Designing a minibinder against a Staphylococcus general stress protein

The target is the general stress protein 17M-like domain-containing protein from Staphylococcus.

Target sequence: MKPVVKAYKNDSELEVNVAALQDKGIGNQDIYVLSLDKSRTDKIVEDTSILGIDIKKENDSERDALKRKLIGLGVDEGEIASFKSDMDDGKVYLIVTDSRVRGLL

Starting binder sequence: HPDLEEEYKRLIELARKYGISEEELRKEFEEFLRRQGVEPPAGLSAEGMLEYLRENASRKTFIHFLASLLRLIRRRAQ

Co-folded model of the target and the binder:
């Protein structure tokens, strides 16, 4: 099942959308957040109780591990290619592995 | 919670764009508070509701009200 992926510049907008998903019964274990900044990701995780994806860019093995994680969640390789540009622009990604949310984001 | 207050203002403006009335907004707010087990104050304006949230709501409660407002907007927008 293909995940729903959405990027946000505004973290509180992301948090409100997460709460709307939670209110509709989407499980926290099906919701992931990803940003370039571990502290930004960790704050959102603390505020929402969803899953964080850690970015470690210290070597090729760590970059490959992130890509494999995203592919394992069902994110298209083409979508992953644009993540860096969007995150460099200050965006944070929400990834939801429950397809029922397609019209909710 | 200045970030949540900014999101509130954005959502109120969006609600008005989709034709959601002050009465509809107040009803959503009152129903939300009743679901929290709180008897809501009557007759608040959008600014009065923001002041209430600022003074009385935890961050989590504030976020969940914004989520209910977003859902109301989305139902209107289809």
């Amino acid at each position: 099942m293909k995940p729903v992926v959405k990027a946000y510049k505004n973290d509180s907008e992301l948090e409100v959308n997460v709460a709307a998903l939670q209110d509709k019964g989407i499980g926290n274990q099906d919701i992931y957040v990803l940003s370039l900044d571990k502290s930004r990701t960790d704050k959102i995780v603390e505020d929402t109780s969803i899953l964080g994806i850690d970015i470690k860019k210290e070597n090729d093995s760590e970059r490959d591990a992130l890509k494999r994680k995203l592919i394992g969640l069902g994110v298209d390789e083409g979508e992953i290619a644009s993540f860096k540009s969007d995150m460099d622009d200050g965006k944070v990604y929400l990834i939801v592995t429950d397809s029922r949310v397609r019209g909710l984001l | 919670h200045p970030d949540l207050e900014e999101e509130y203002k954005r959502l109120i403006e969006l609600a008005r764009k989709y034709g959601i009335s002050e009465e509809e907004l107040r009803k959503e707010f009152e129903e939300f508070l009743r679901r929290q087990g709180v008897e809501p104050p009557a007759g608040l304006s959008a600014e009065g509701m923001l002041e209430y949230l600022r003074e009385n709501a935890s961050r989590k409660t504030f976020i969940h009200f914004l989520a209910s407002l977003l859902r109301l907007i989305r139902r209107r927008a289809q």

All structures and binding effects described here are computed predictions, not measurements.

1. What do E7Q and Y18E do together? Computed binding goes up, and this design becomes the baseline. Binder Glu7 rests against target Glu13, while Gln7 also reaches Ser12. Position 18 has no stable target contact in either form. Removing a negative charge beside Glu13 plausibly helps, but neither substitution can be credited alone.

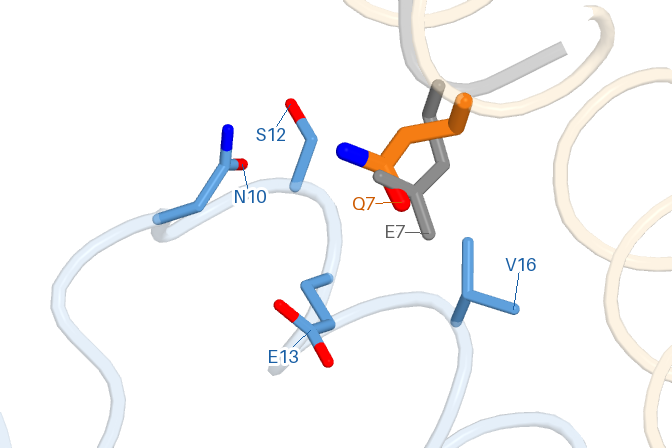
E7Q near Ser12 and Glu13, with the old side chain gray, the new one orange and target residues blue. Dashes in these pictures mark polar contacts in a single prediction; the text follows the consensus of the predictions, so the two can differ.

2. How does R59Q, in the binder's fourth helix, fare? It is predicted to impair binding, so Arg59 stays. Arginine forms a salt bridge with target Glu15, whereas glutamine only grazes Glu15 and Asp47. The positive charge seems worth having, even with the target's Lys43 nearby.

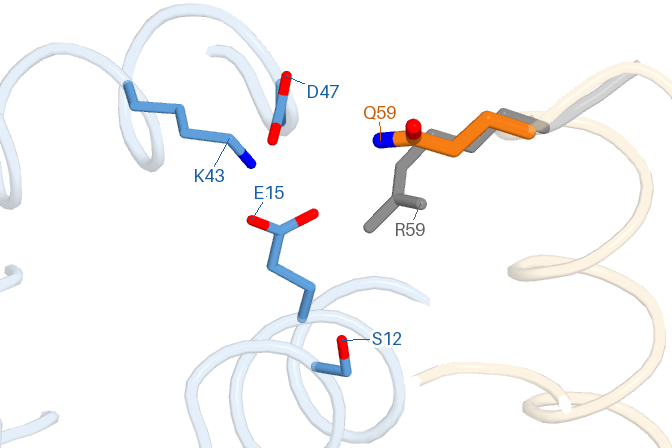
R59Q with target Glu15, Lys43 and Asp47.

3. What happens with H64R? Computed binding is essentially unchanged, and the baseline stands. Binder His64 lies against target Ala19 and hydrogen-bonds to Asp23, while arginine merely brushes Asp23. The histidine's contacts appear dispensable.

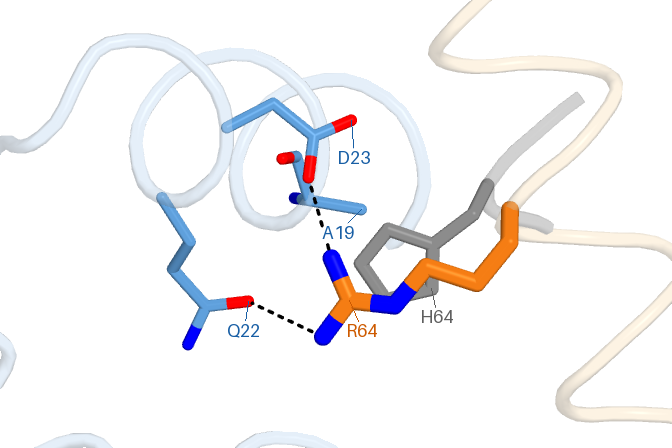
H64R with target Ala19, Gln22 and Asp23.

4. Does R74K make a difference? The design is about level by the score and is not kept. Binder Arg74 hydrogen-bonds to target Asn17 and the Leu104 backbone, and leans on Leu104 and Leu105. Lysine retains only the backbone bond, which may be enough here.

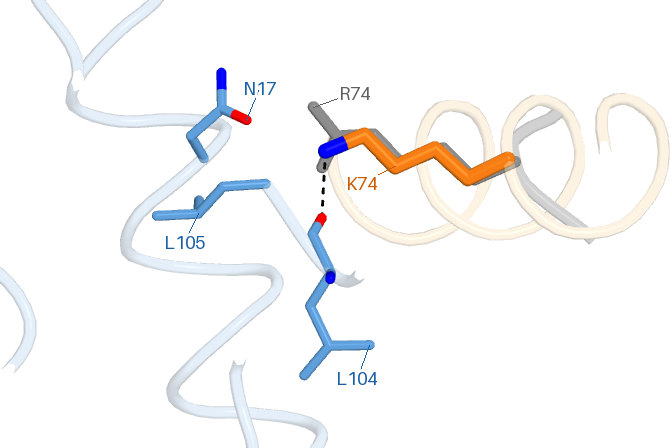
R74K with target Asn17, Leu104 and Leu105.

5. What does D3Y do in the binder's first helix? The modelled interface deteriorates sharply, so Asp3 remains. Aspartate sits against target Ser12 and hydrogen-bonds to it, but tyrosine hardly touches it. The bulky ring probably cannot reproduce that close polar fit.

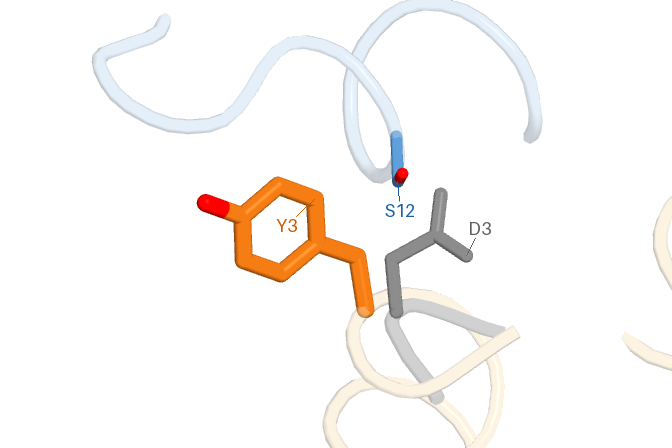
D3Y with target Ser12.

6. What comes of removing a methyl group with A67G? Binding is predicted to improve, and Gly67 joins the baseline. Alanine nestles against target Ala19 and Ala20, which glycine only skims. Elsewhere, binder Arg59 gains a salt bridge to target Asp47, His64 reaches target Gln22, and Arg71 trades its salt bridge with target Asp23 for a backbone hydrogen bond. Binder Arg10 loses its bridge to target Glu13. The smaller residue may let the helix settle more favorably overall.

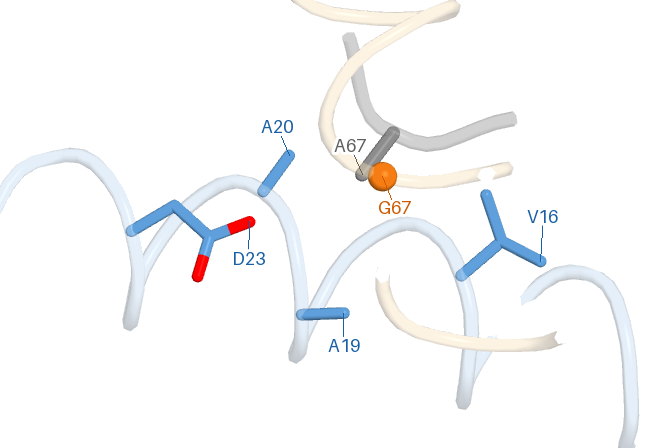
A67G with target Val16, Ala19, Ala20 and Asp23.

7. How does the isomer swap L70I turn out? Computed binding goes down steeply, and Leu70 is retained. Both side chains touch target Val16 and Asn17, so the local contacts do not explain the drop. Binder Arg71 loses contacts with target Asp23, hinting that isoleucine's branch near the backbone shifts the helix.

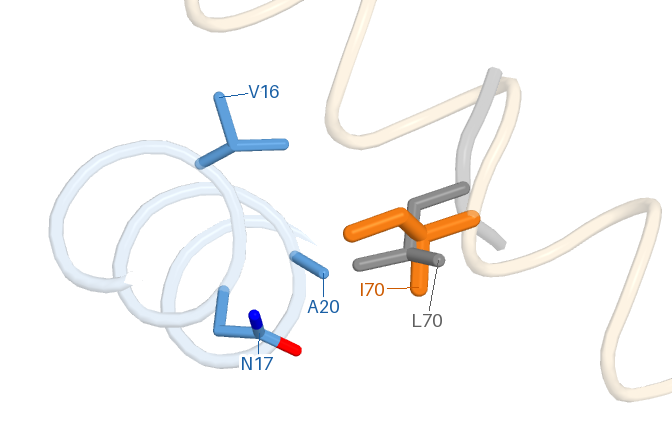
L70I with target Val16, Asn17 and Ala20.

8. What about L66K? This design is expected to be a much weaker binder and is set aside. Binder Leu66 covers target Val16, but the lysine variant cannot be placed reliably on the target. Burying a charge against valine is a likely problem, though there are no dependable new contacts to confirm it.

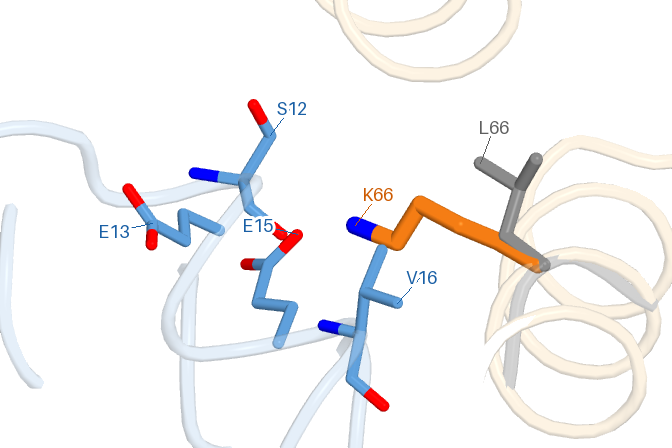
L66K laid onto the baseline's pose, with target Ser12, Glu13, Glu15 and Val16.

9. What does H64R do now that Gly67 is present? The modelled interface improves, and Arg64 is carried forward. It gives up histidine's contacts with target Gln22 and Asp23 and only grazes Ala19. Meanwhile, binder Gln7 gains a hydrogen bond to target Ser12, and Leu70 reaches target Ala20, so the benefit may be indirect. A substitution that was neutral earlier can matter once a neighbor changes.

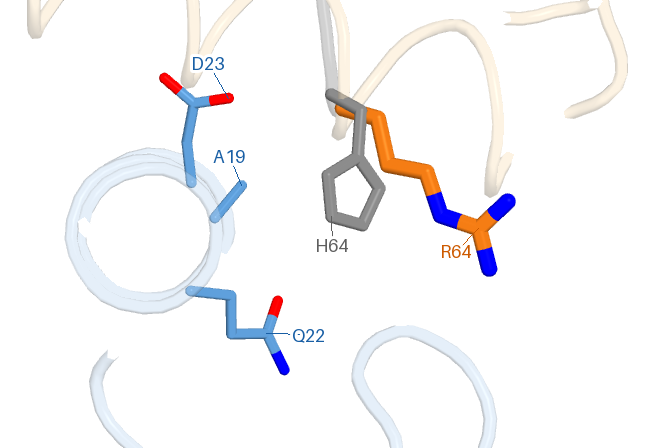
H64R in the Gly67 background, with target Ala19, Gln22 and Asp23.

10. And L70I on this new baseline? It is again inferior by the score, though less severely, and is dropped. Leucine and isoleucine both meet target Val16, Asn17 and Ala20. With the same partners, the difference presumably lies in side-chain shape or leucine's greater preference for helices.

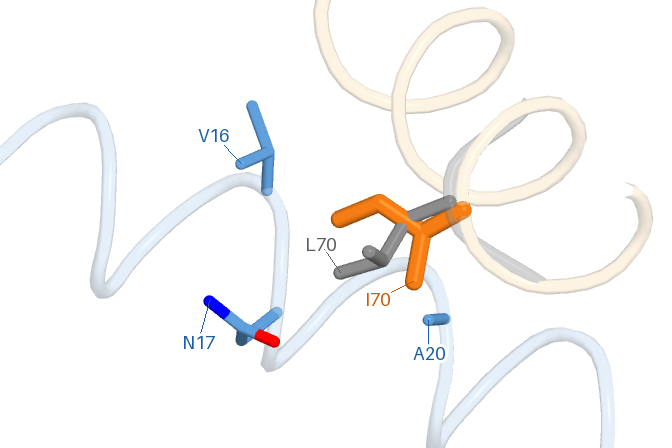
L70I in the Arg64 background, with target Val16, Asn17 and Ala20.

11. Does S68L change anything? Computed binding holds about steady, and the baseline keeps Ser68. Serine and leucine each make only glancing contact with target Asp23, so the added hydrophobic bulk apparently finds nothing to cover.

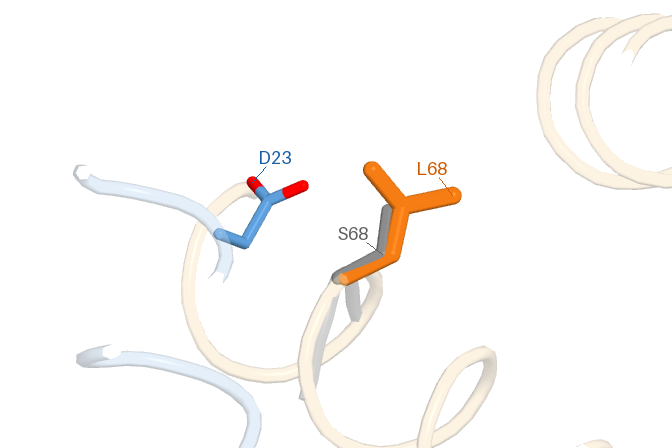
S68L with target Asp23.

12. How does R64Q compare? It is predicted to bind about equally well, and Arg64 stays. Both residues just brush target Ala19. This suggests that the earlier gain at position 64 owes more to removing histidine than to adding a positive charge.

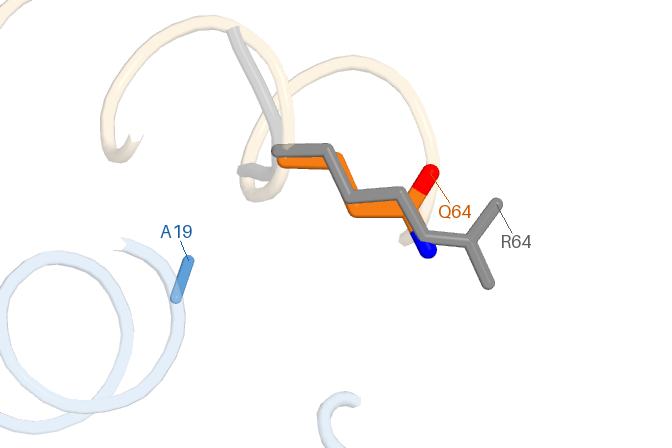
R64Q with target Ala19.

13. What is the effect of L66M? It is predicted to impair binding severely and is not adopted. Methionine touches target Val16 as leucine does, but binder Gln7 loses its hold on target Ser12 and Val16. Taken with L66K, this suggests that the site needs leucine's shape as well as its hydrophobicity.

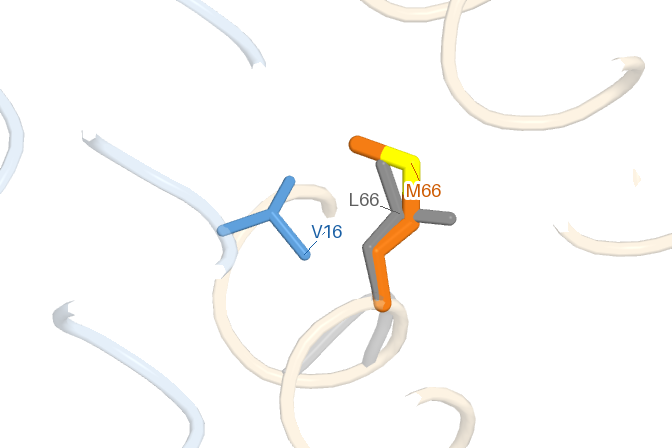
L66M with target Val16.

14. What follows from reversing a charge with R71E? The modelled interface is about as good as before, leaving the baseline in place. Binder Arg71 forms a salt bridge and a backbone hydrogen bond with target Asp23, but sits near the positive Lys24. Glutamate pairs with Lys24 instead, so one attraction seems to replace another.

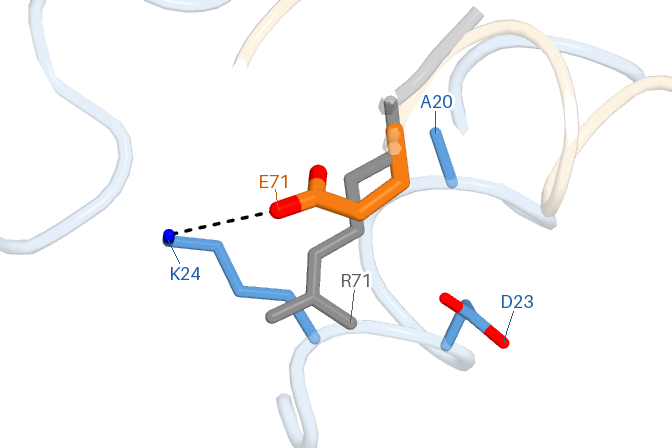
R71E with target Ala20, Asp23 and Lys24.

15. How does another reversal, K60E, play out? Computed binding goes down sharply, so Lys60 stays. Lysine hydrogen-bonds to the backbone of target Glu46 and lies along Asp47, whereas glutamate makes no lasting contact. This acidic patch probably repels it.

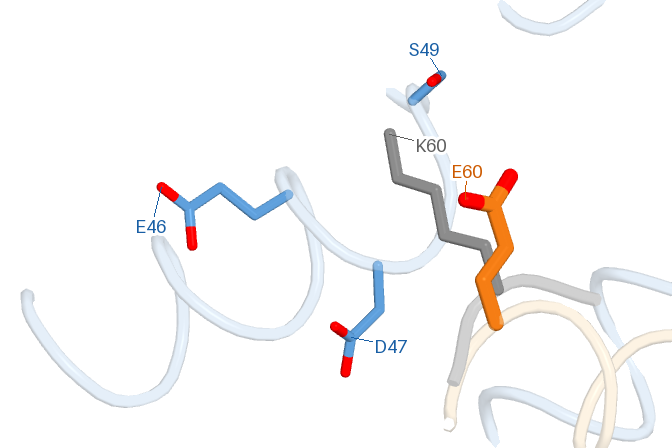
K60E with target Glu46, Asp47 and Ser49.

16. Where does R59K leave the design? It roughly ties by the score, and Arg59 is retained. Arginine bridges to both target Glu15 and Asp47, while lysine keeps only the Asp47 bridge. Set beside R59Q, this suggests that positive charge matters more than which side chain supplies it.

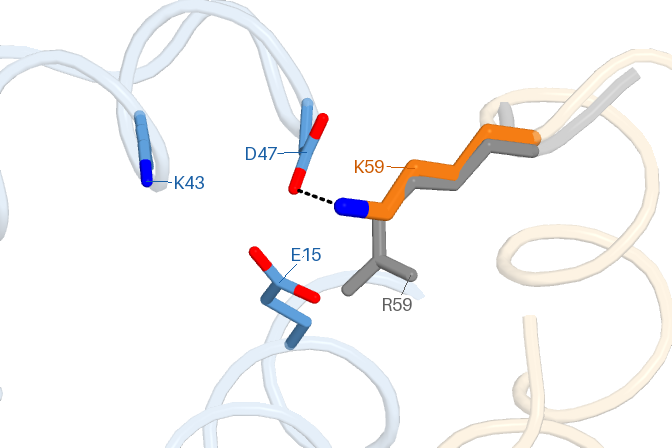
R59K with target Glu15, Lys43 and Asp47.

17. What happens when D3V and L70K are combined? The modelled interface deteriorates greatly, and neither is kept. Val3 only skims target Ser12, where Asp3 sits snugly. Lys70 hydrogen-bonds to target Asn17 but loses leucine's contacts with Val16 and Ala20. Lost hydrophobic contact is a plausible cause, although the two effects cannot be separated.

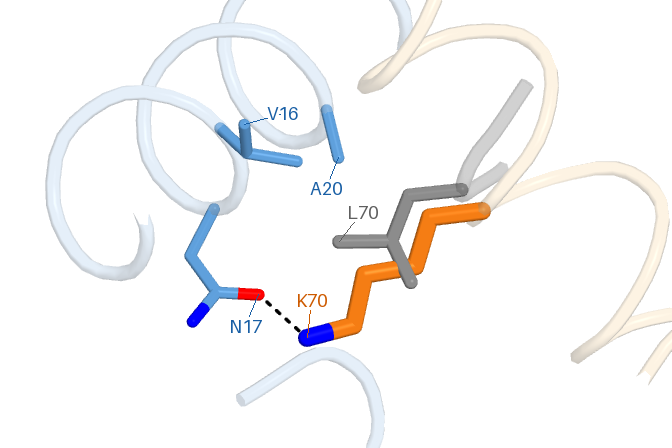
L70K with target Val16, Asn17 and Ala20.

18. And D3L together with R59H? The design is far inferior by the score, so the baseline stands. Neither new residue holds a steady target contact, leaving binder position 3 without target Ser12 and position 59 without its bridges to target Glu15 and Asp47. Earlier single substitutions at these positions suggest that both losses could contribute.

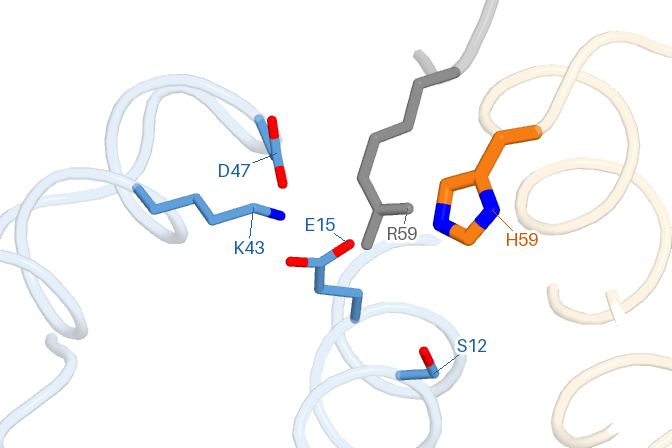
R59H with target Ser12, Glu15, Lys43 and Asp47.

The best overall is design 9, which carries E7Q, Y18E, H64R and A67G. It is expected to be a much stronger binder than the starting sequence, and its interface is modelled with confidence.

Final binder sequence: HPDLEEQYKRLIELARKEGISEEELRKEFEEFLRRQGVEPPAGLSAEGMLEYLRENASRKTFIRFLGSLLRLIRRRAQ

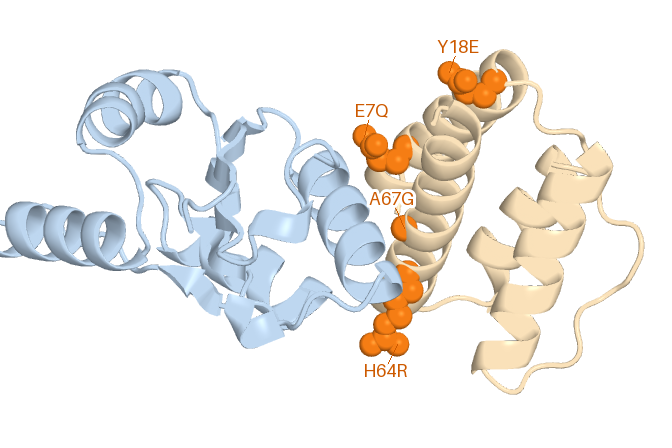
The final complex, with the target pale blue, the binder pale orange and side chains that differ from the start as orange spheres.

So what does this target want from a binder? The predictions favor a hydrophobic center, with binder Leu66 and Leu70 over target Val16 and Leu70 extending to Asn17 and Ala20. Beside it, they favor positive charge facing target Glu15, Glu46 and Asp47: arginine or lysine at binder position 59 and lysine at 60. Binder Ile63 also lies on this patch, but is never varied. On the binder's first helix, the preferred design places the polar Asp3 and Gln7 against target Ser12, though Gln7 is tested only alongside Glu18.

The predictions also favor glycine at binder position 67 and, with it in place, arginine or glutamine over histidine at 64. There is latitude at 68, position 71 accepts either charge, and arginine or lysine at 74 can bond to the target's Leu104 backbone. The changes to avoid are tyrosine at 3, losing the positive charge at 59, reversing it at 60, and replacing either central leucine, even with something as similar as methionine at 66 or isoleucine at 70.